# Nanobody swaps against a polymerase nucleotidyl transferase domain

This site mixes acidic side chains with exposed aromatic rings, so a binder faces the problem of covering nonpolar surface next to charges that are costly to remove from water. The target is a polymerase nucleotidyl transferase domain-containing protein from unclassified Deltaproteobacteria, and the binder is a 113-residue nanobody. All structures and binding effects are computed, and only experiments could confirm them.

Target sequence: MRRMKLEKNVQKLLRVLKKEYHPEKIILFGSLPTGRVTPSSDVDLCIVKKNIPKRYWDRVKELAPILSENTDVGVDYVIWTPEEFNKELSENNFLKEEILKKGKILYECTV

Starting nanobody: QVQLQESGGGLVQPGGSLRLSCAASGTDFSFGFVGWYRQAPGKERELVASITSRGRARYAESVEGRFTISRDNVKNTLYLQMNSLKPEDTAMYYCRDFGSQSWGQGTQVTVSS

The predicted pose of the binder on its target:
């Protein structure tokens, strides 16, 4: 089933992101935590990490190889600093709903 | 630097259609989440539709079935097709690139008889 395939890939991505990328927070959102999985559903991640390049494209260049080499499903993501994460979610009620309220925190660094 | 320019707004009667465009420079829409927001007078800016790098669209409940978001990666342009327009859709419409957190300047849509 697509849900089980997505869940398996999420666990693999969680392991590899913690080992290779060292983010402060990983949040799963979209169809999987809401239960609205379709055959075309992919994994949606919000990744929060300190000390990343200012240019968003440079962040994508760093992360994309890690994700593409470790999944057999599509992965959509945003990569924000903690400050950008807080700003976006404070200013965007729809994204606050989708990420904080309906999403699932997969990992959060306590220190 | 990311620059976003919306166009295609105007005055239309209820039940009519409009197509909004957002041309981008300094970013590549093929990489990230992008979307359309709107702000009616006296209200907060709200997300209307978003589309992921892989082409998956999401919509606010109030517009689902009437609006279609799409993107042309060759032209680096985001679109919003708006059908069956209602007076409640009257707002300033903005394009947003979530990754860079950039906004366009907006295009006005007015639905009135």
């Amino acid at each position: 089933m697509r849900r089980m395939k997505l869940e398996k890939n999420v666990q693999k991505l969680l392991r590899v992101l913690k080992k290779e990328y060292h983010p402060e927070k990983i949040i799963l959102f979209g169809s999987l935590p809401t239960g609205r999985v379709t055959p075309s559903s992919d994994v949606d991640l919000c990744i929060v990490k300190k000390n990343i390049p200012k240019r968003y494209w440079d962040r994508v260049k760093e992360l994309a190889p890690i994700l593409s080499e470790n999944t057999d499903v599509g992965v959509d993501y945003v990569i924000w600093t903690p400050e950008e994460f807080n700003k976006e979610l404070s200013e965007n009620n729809f994204l606050k709903e989708e990420i904080l309220k309906k999403g699932k925190i997969l990992y959060e660094c306590t220190v | 630097q990311v620059q976003l320019q919306e166009s295609g707004g105007g005055l239309v009667q209820p039940g009519g259609s409009l197509r909004l465009s957002c041309a981008a420079s300094g970013t590549d829409f093929s990489f990230g989440f992008v979307g359309w927001y709107r702000q009616a007078p006296g209200k907060e800016r709200e997300l209307v539709a978003s589309i992921t790098s892989r082409g998956r669209a999401r919509y606010a409940e109030s517009v689902e079935g009437r609006f279609t978001i799409s993107r042309d990666n060759v032209k680096n342009t985001l679109y919003l097709q708006m059908n069956s327009l209602k007076p409640e859709d009257t707002a300033m419409y903005y394009c947003r690139d979530f990754g860079s957190q950039s906004w366009g300047q907006g295009t006005q849509v007015t639905v009135s008889s």

Numbering is sequential along each chain, not by an antibody scheme. Initially, the binder's CDR1 loop lies against target F29, W57 and V60, CDR2 faces target D42, D44 and D76, and CDR3 reaches target W80, E84 and E88. Each variant is made from and compared with the template, the best design so far.

Variant 1. F31Y/F98I is computed to be strongly favorable. In CDR1, binder Y31 keeps the packing on target W57 but leaves V60. In CDR3, binder I98 rests against target W80, whereas the phenylalanine touched target L95 and made a backbone hydrogen bond to W80. These contacts do not readily explain the gain, and neither swap can be credited alone. Both enter the template.

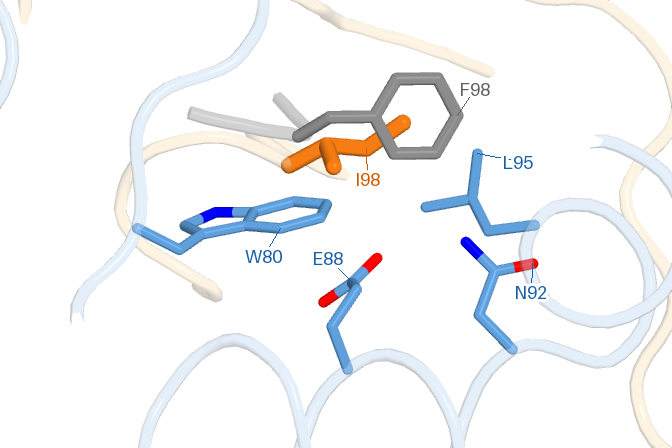
F98I is shown with the old side chain in gray, the new one in orange, and target W80, E88, N92 and L95 in blue. In every panel, a dashed line is a polar contact in that particular model; the text counts only contacts that most of the models share.

Variant 2. With D28F, predicted affinity decreases sharply. Binder D28 in CDR1 lies against target W57. A phenylalanine could in principle stack on that indole, but the variant cannot be placed reliably on the target, leaving the cause unknown.

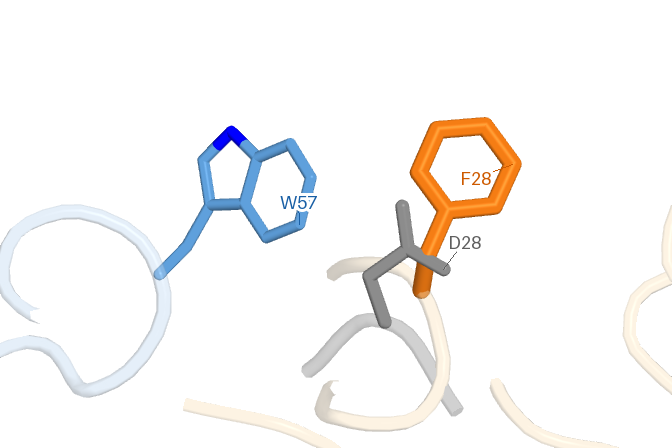
D28F is shown beside target W57.

Variant 3. T27S/R96W comes out far behind in the prediction. Binder T27 only grazes target W57, while binder R96 in CDR3 forms a salt bridge with target E88. No dependable model of the new complex emerges. Losing the charge pair is a plausible cause, though the swaps are not separated.

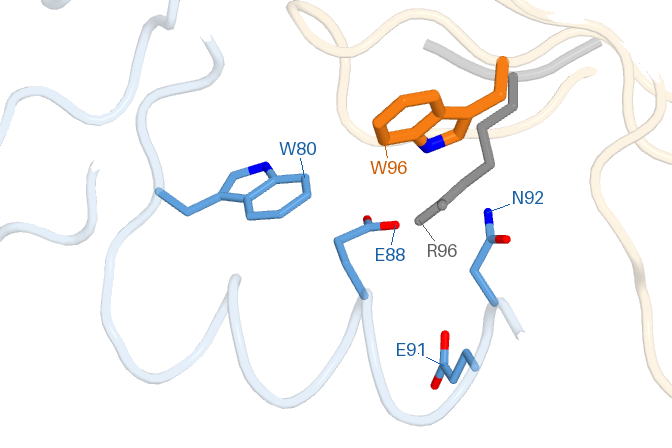
R96W is shown with target W80, E88, E91 and N92.

Variant 4. The predicted effect of T52S/I98L is negative. Binder S52 retains the threonine's hydrogen bond and packing with target D76. Binder L98 still touches target W80, adding a backbone hydrogen bond to it and contact with target L95. The contacts do not account for the decline.

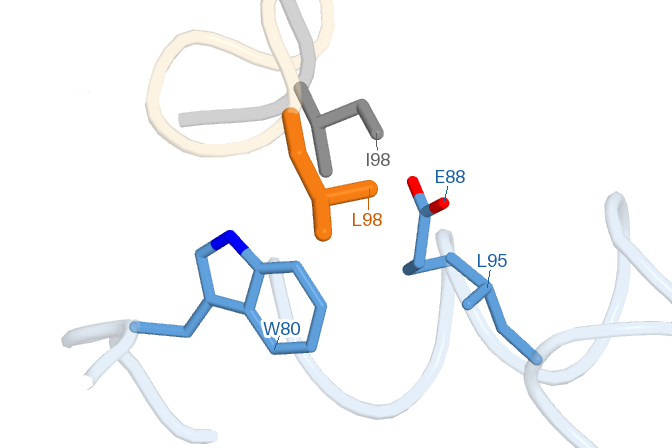
I98L appears with target W80, E88 and L95.

Variant 5. T27W/Q101N is strongly disfavored by the calculation. Binder W27 settles against target W57, but N101 in CDR3, a methylene shorter than glutamine, loses the packing on target E84 and the hydrogen bond to its backbone. Framework contacts with target N92 and N93 also disappear. These losses may outweigh gains elsewhere, including a salt bridge from binder R58 to target E98.

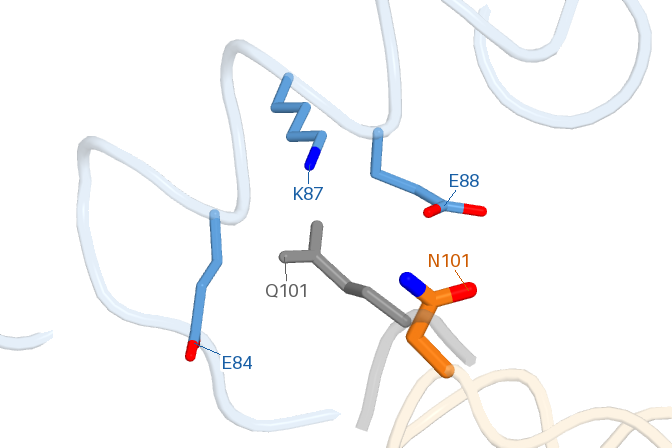
Q101N is drawn with target E84, K87 and E88.

Variant 6. G26D/G32W is computed to be highly unfavorable. In CDR1, position 26 loses its faint contact with target W57. Binder W32, replacing a glycine with no stable contact, covers target D76, Y77 and V78 and hydrogen-bonds to the Y77 backbone. The binder shifts and its T52 loses the hydrogen bond to target D76, suggesting that the added bulk displaces existing interactions.

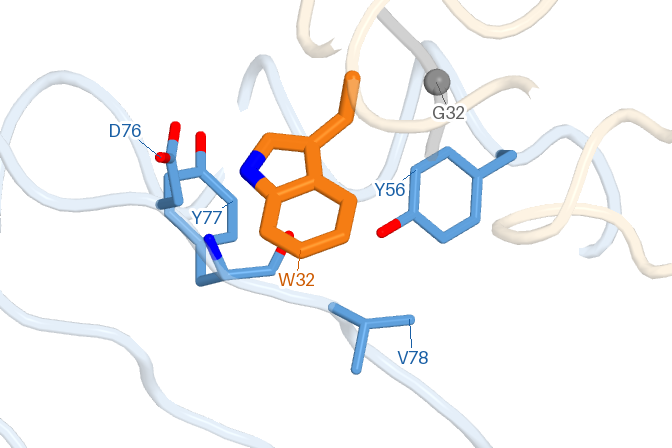
G32W is shown with target Y56, D76, Y77 and V78.

Variant 7. R54I has a large negative predicted effect. Binder R54 in CDR2 pairs with target D42 and runs along G74, V75 and D76. Isoleucine touches target D42, G74 and D76 but cannot form the salt bridge, probably leaving acidic surface covered without a compensating charge.

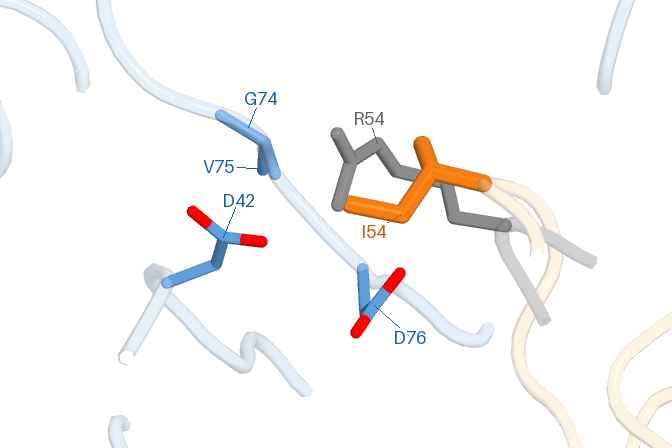
R54I appears with target D42, G74, V75 and D76.

Variant 8. R58H comes out behind in the prediction. This CDR2 position trades a salt bridge with target D44 for packing on target F94, and binder F33 gains contact with target L95. Histidine is shorter and mostly neutral, and the added packing apparently cannot replace the ion pair.

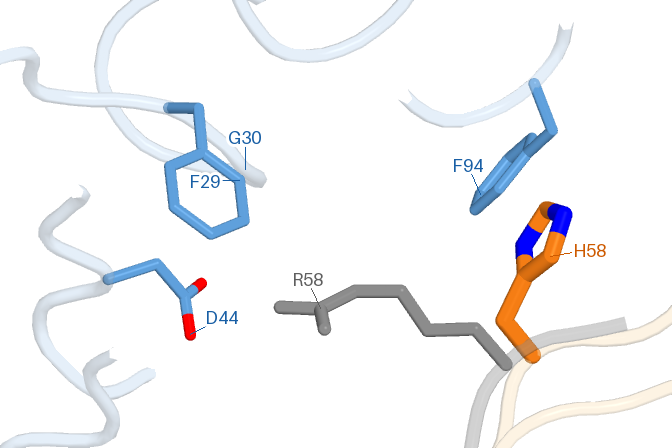
R58H is drawn with target F29, G30, D44 and F94.

Variant 9. Predicted affinity decreases greatly with G99I. Binder G99 in CDR3 skims target Y56 and W80. Isoleucine packs against target Y56, and binder I98 reaches target L95, while binder R54 leaves target V75. The contacts hardly explain so large a loss; the loop may need glycine's small size or backbone freedom.

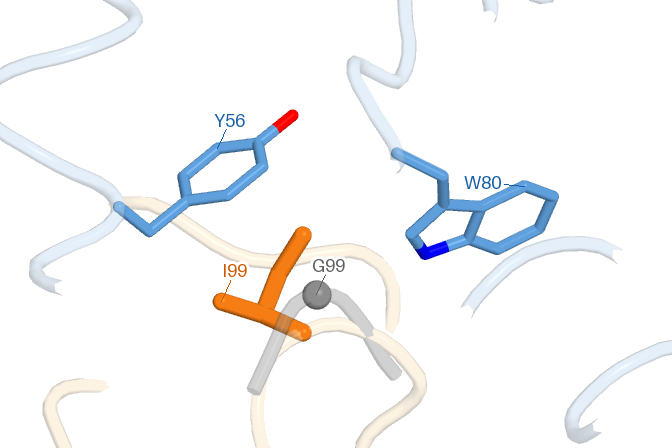
G99I is shown with target Y56 and W80.

Variant 10. R54S is disfavored by the calculation. Serine hydrogen-bonds to target D76 but gives up the salt bridge to target D42 and the neighboring packing. The penalty is smaller than with isoleucine, perhaps because a hydroxyl suits acidic surroundings better.

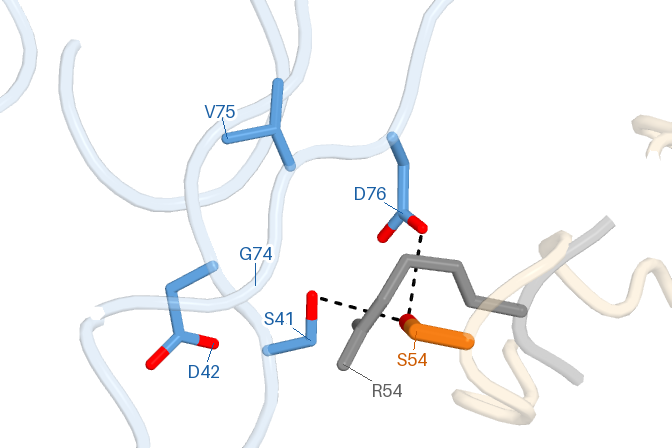
R54S appears with target S41, D42, G74, V75 and D76.

Variant 11. For R56Y, the predicted effect is negative. Binder R56 in CDR2 forms salt bridges with both target D44 and D76, whereas the tyrosine finds no lasting partner. New packing elsewhere, including binder S100 on target Y56, seems insufficient to offset the missing charge.

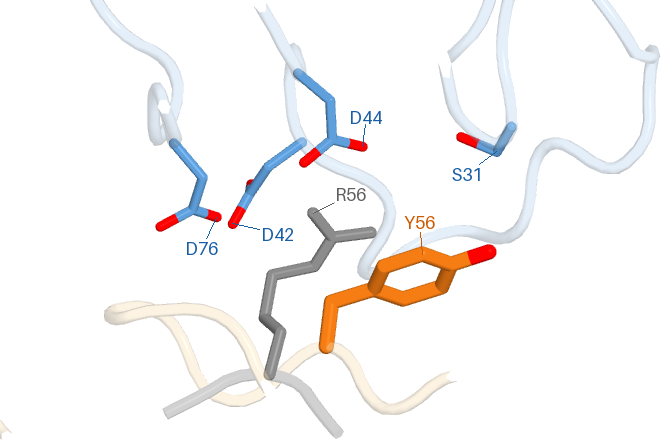
R56Y is drawn with target S31, D42, D44 and D76.

Variant 12. F33V is computed to be unfavorable. The ring of binder F33 in CDR1 sits against target F29 and V78, while valine only brushes target Y77 and V78. It remains hydrophobic but is probably too short to fill this space.

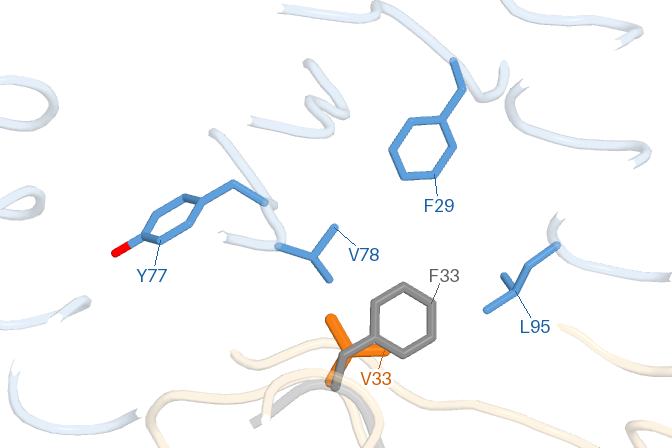
F33V is shown with target F29, Y77, V78 and L95.

Variant 13. With Y31A/R54L, predicted affinity decreases. Binder A31 still meets target W57 and adds V60. Binder L54 preserves the packing along target G74 to D76 and adds a backbone hydrogen bond to D76, but touches target D42 without pairing its charge. Binder R58 also loses target D44, and binder I98 loses target W80. The broken salt bridges may be responsible, though neither swap is isolated.

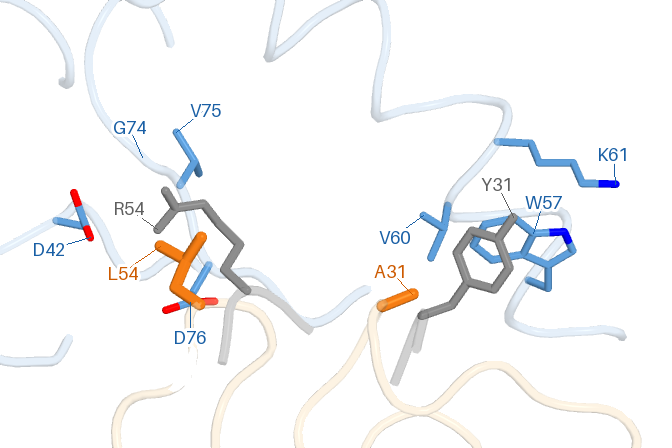
R54L and Y31A appear with target D42, W57, V60, K61, G74, V75 and D76.

Variant 14. T52S/G99L is heavily disfavored by the calculation. In the template, binder T52 hydrogen-bonds to target D76, and binder G99 lies just within reach of target Y56 and W80. The variant has no trustworthy bound arrangement. The result fits a need for glycine at 99, but T52S, also present in variant 4, may contribute.

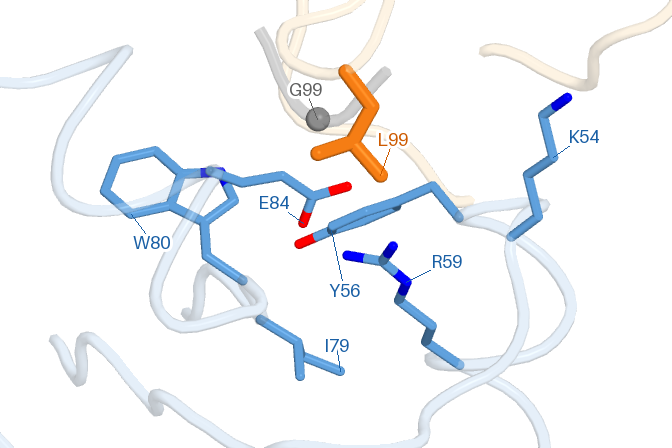
G99L is drawn with target K54, Y56, R59, I79, W80 and E84.

Variant 15. T27D comes out ahead in the prediction. The threonine's marginal contact with target W57 gives way to a salt bridge with target R55. Binder D28 and F29 gain backbone hydrogen bonds to target W57, and binder S30 meets target Y56, suggesting that the charge pair helps seat CDR1. Although binder E44 loses target N93 and binder R54 loses target V75, T27D joins the template.

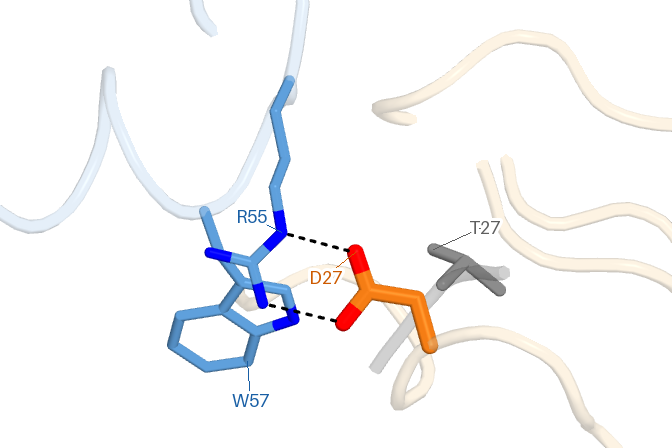
T27D is shown with target R55 and W57.

Variant 16. The predicted effect of R58V is strongly negative. The salt bridge to target D44 disappears, and valine makes no persistent contact. Binder F33 also loses its packing on target D44, Y77 and F94. Together with R58H, this suggests that the position needs arginine's reach and charge.

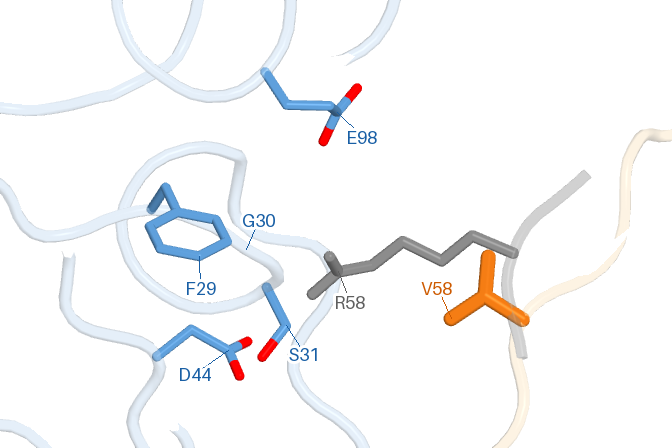
R58V appears with target F29, G30, S31, D44 and E98.

Variant 17. Predicted affinity decreases steeply with S50L/I98D. Binder position 50 in CDR2 only grazes target F94 with either side chain. Binder I98 rests on target F94 in this template, whereas the aspartate touches target L95 and lies near E88. Binder F33 also leaves target F94. Repulsion between the carboxylates is a likely factor, although S50L may share the cost.

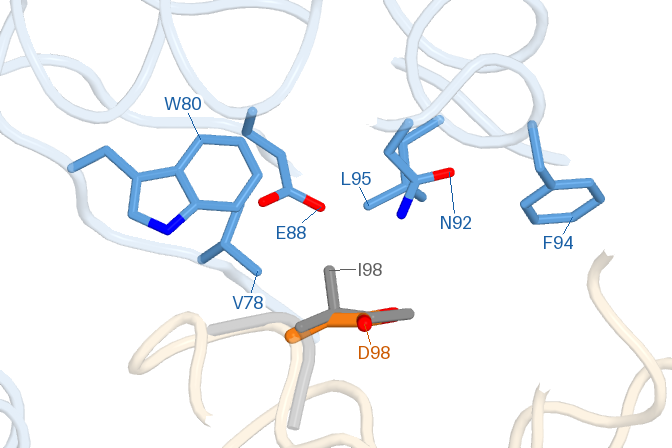
I98D is drawn with target V78, W80, E88, N92, F94 and L95.

Variant 18. S50F is computed to be very unfavorable. Where serine scarcely reaches target F94, the ring packs against both F94 and L95, and binder Y37 gains a hydrogen bond to target E88. However, CDR1 loses its backbone hydrogen bonds to target W57 and its packing on target Y56. Bulk here may unseat another part of the interface.

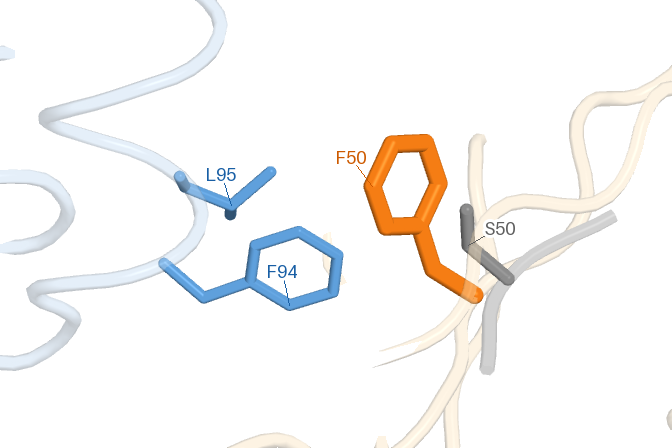
S50F is shown with target F94 and L95.

The best design overall is variant 15, which carries T27D/F31Y/F98I. It comes out far ahead of the starting nanobody in the prediction, and its interface is modelled with moderate confidence.

Final nanobody: QVQLQESGGGLVQPGGSLRLSCAASGDDFSYGFVGWYRQAPGKERELVASITSRGRARYAESVEGRFTISRDNVKNTLYLQMNSLKPEDTAMYYCRDIGSQSWGQGTQVTVSS

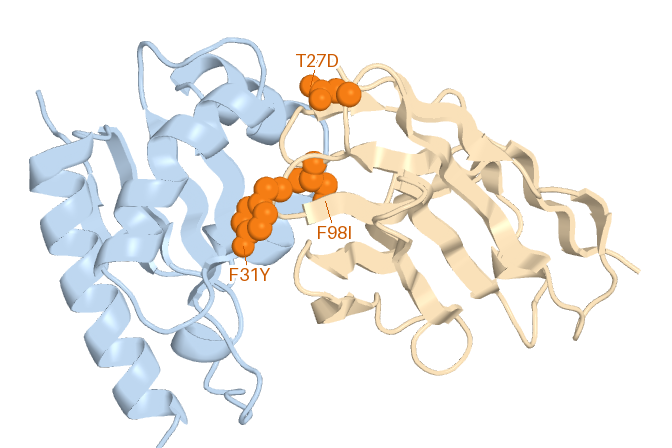
The final complex is shown with the target in pale blue, the binder in pale orange, and side chains that differ from the start as orange spheres.

The predictions favor a binder that matches this target's charges. Binder arginines at 54, 56 and 58 pair with the cluster of target D42, D44 and D76, and every replacement tried lowers predicted affinity. An aspartate at binder 27 complements target R55. Binder R96 pairs with target E88, while binder T52 and Q101 hydrogen-bond to target D76 and E84 respectively, though these three are changed only alongside other swaps.

Between the charges, the calculation favors a large hydrophobic ring at binder 33, against target F29, Y77, V78 and F94. Binder Y31 and I98 are favored as a pair, with the tyrosine ending up on target W57, V60 and Y77 and the isoleucine on target F94. Binder 99 is best left as glycine and 50 kept small. The predictions argue against trading salt bridges for nonpolar contact, adding bulk at binder 50 or 99 and probably 32, and, less certainly, placing an acid near target E88.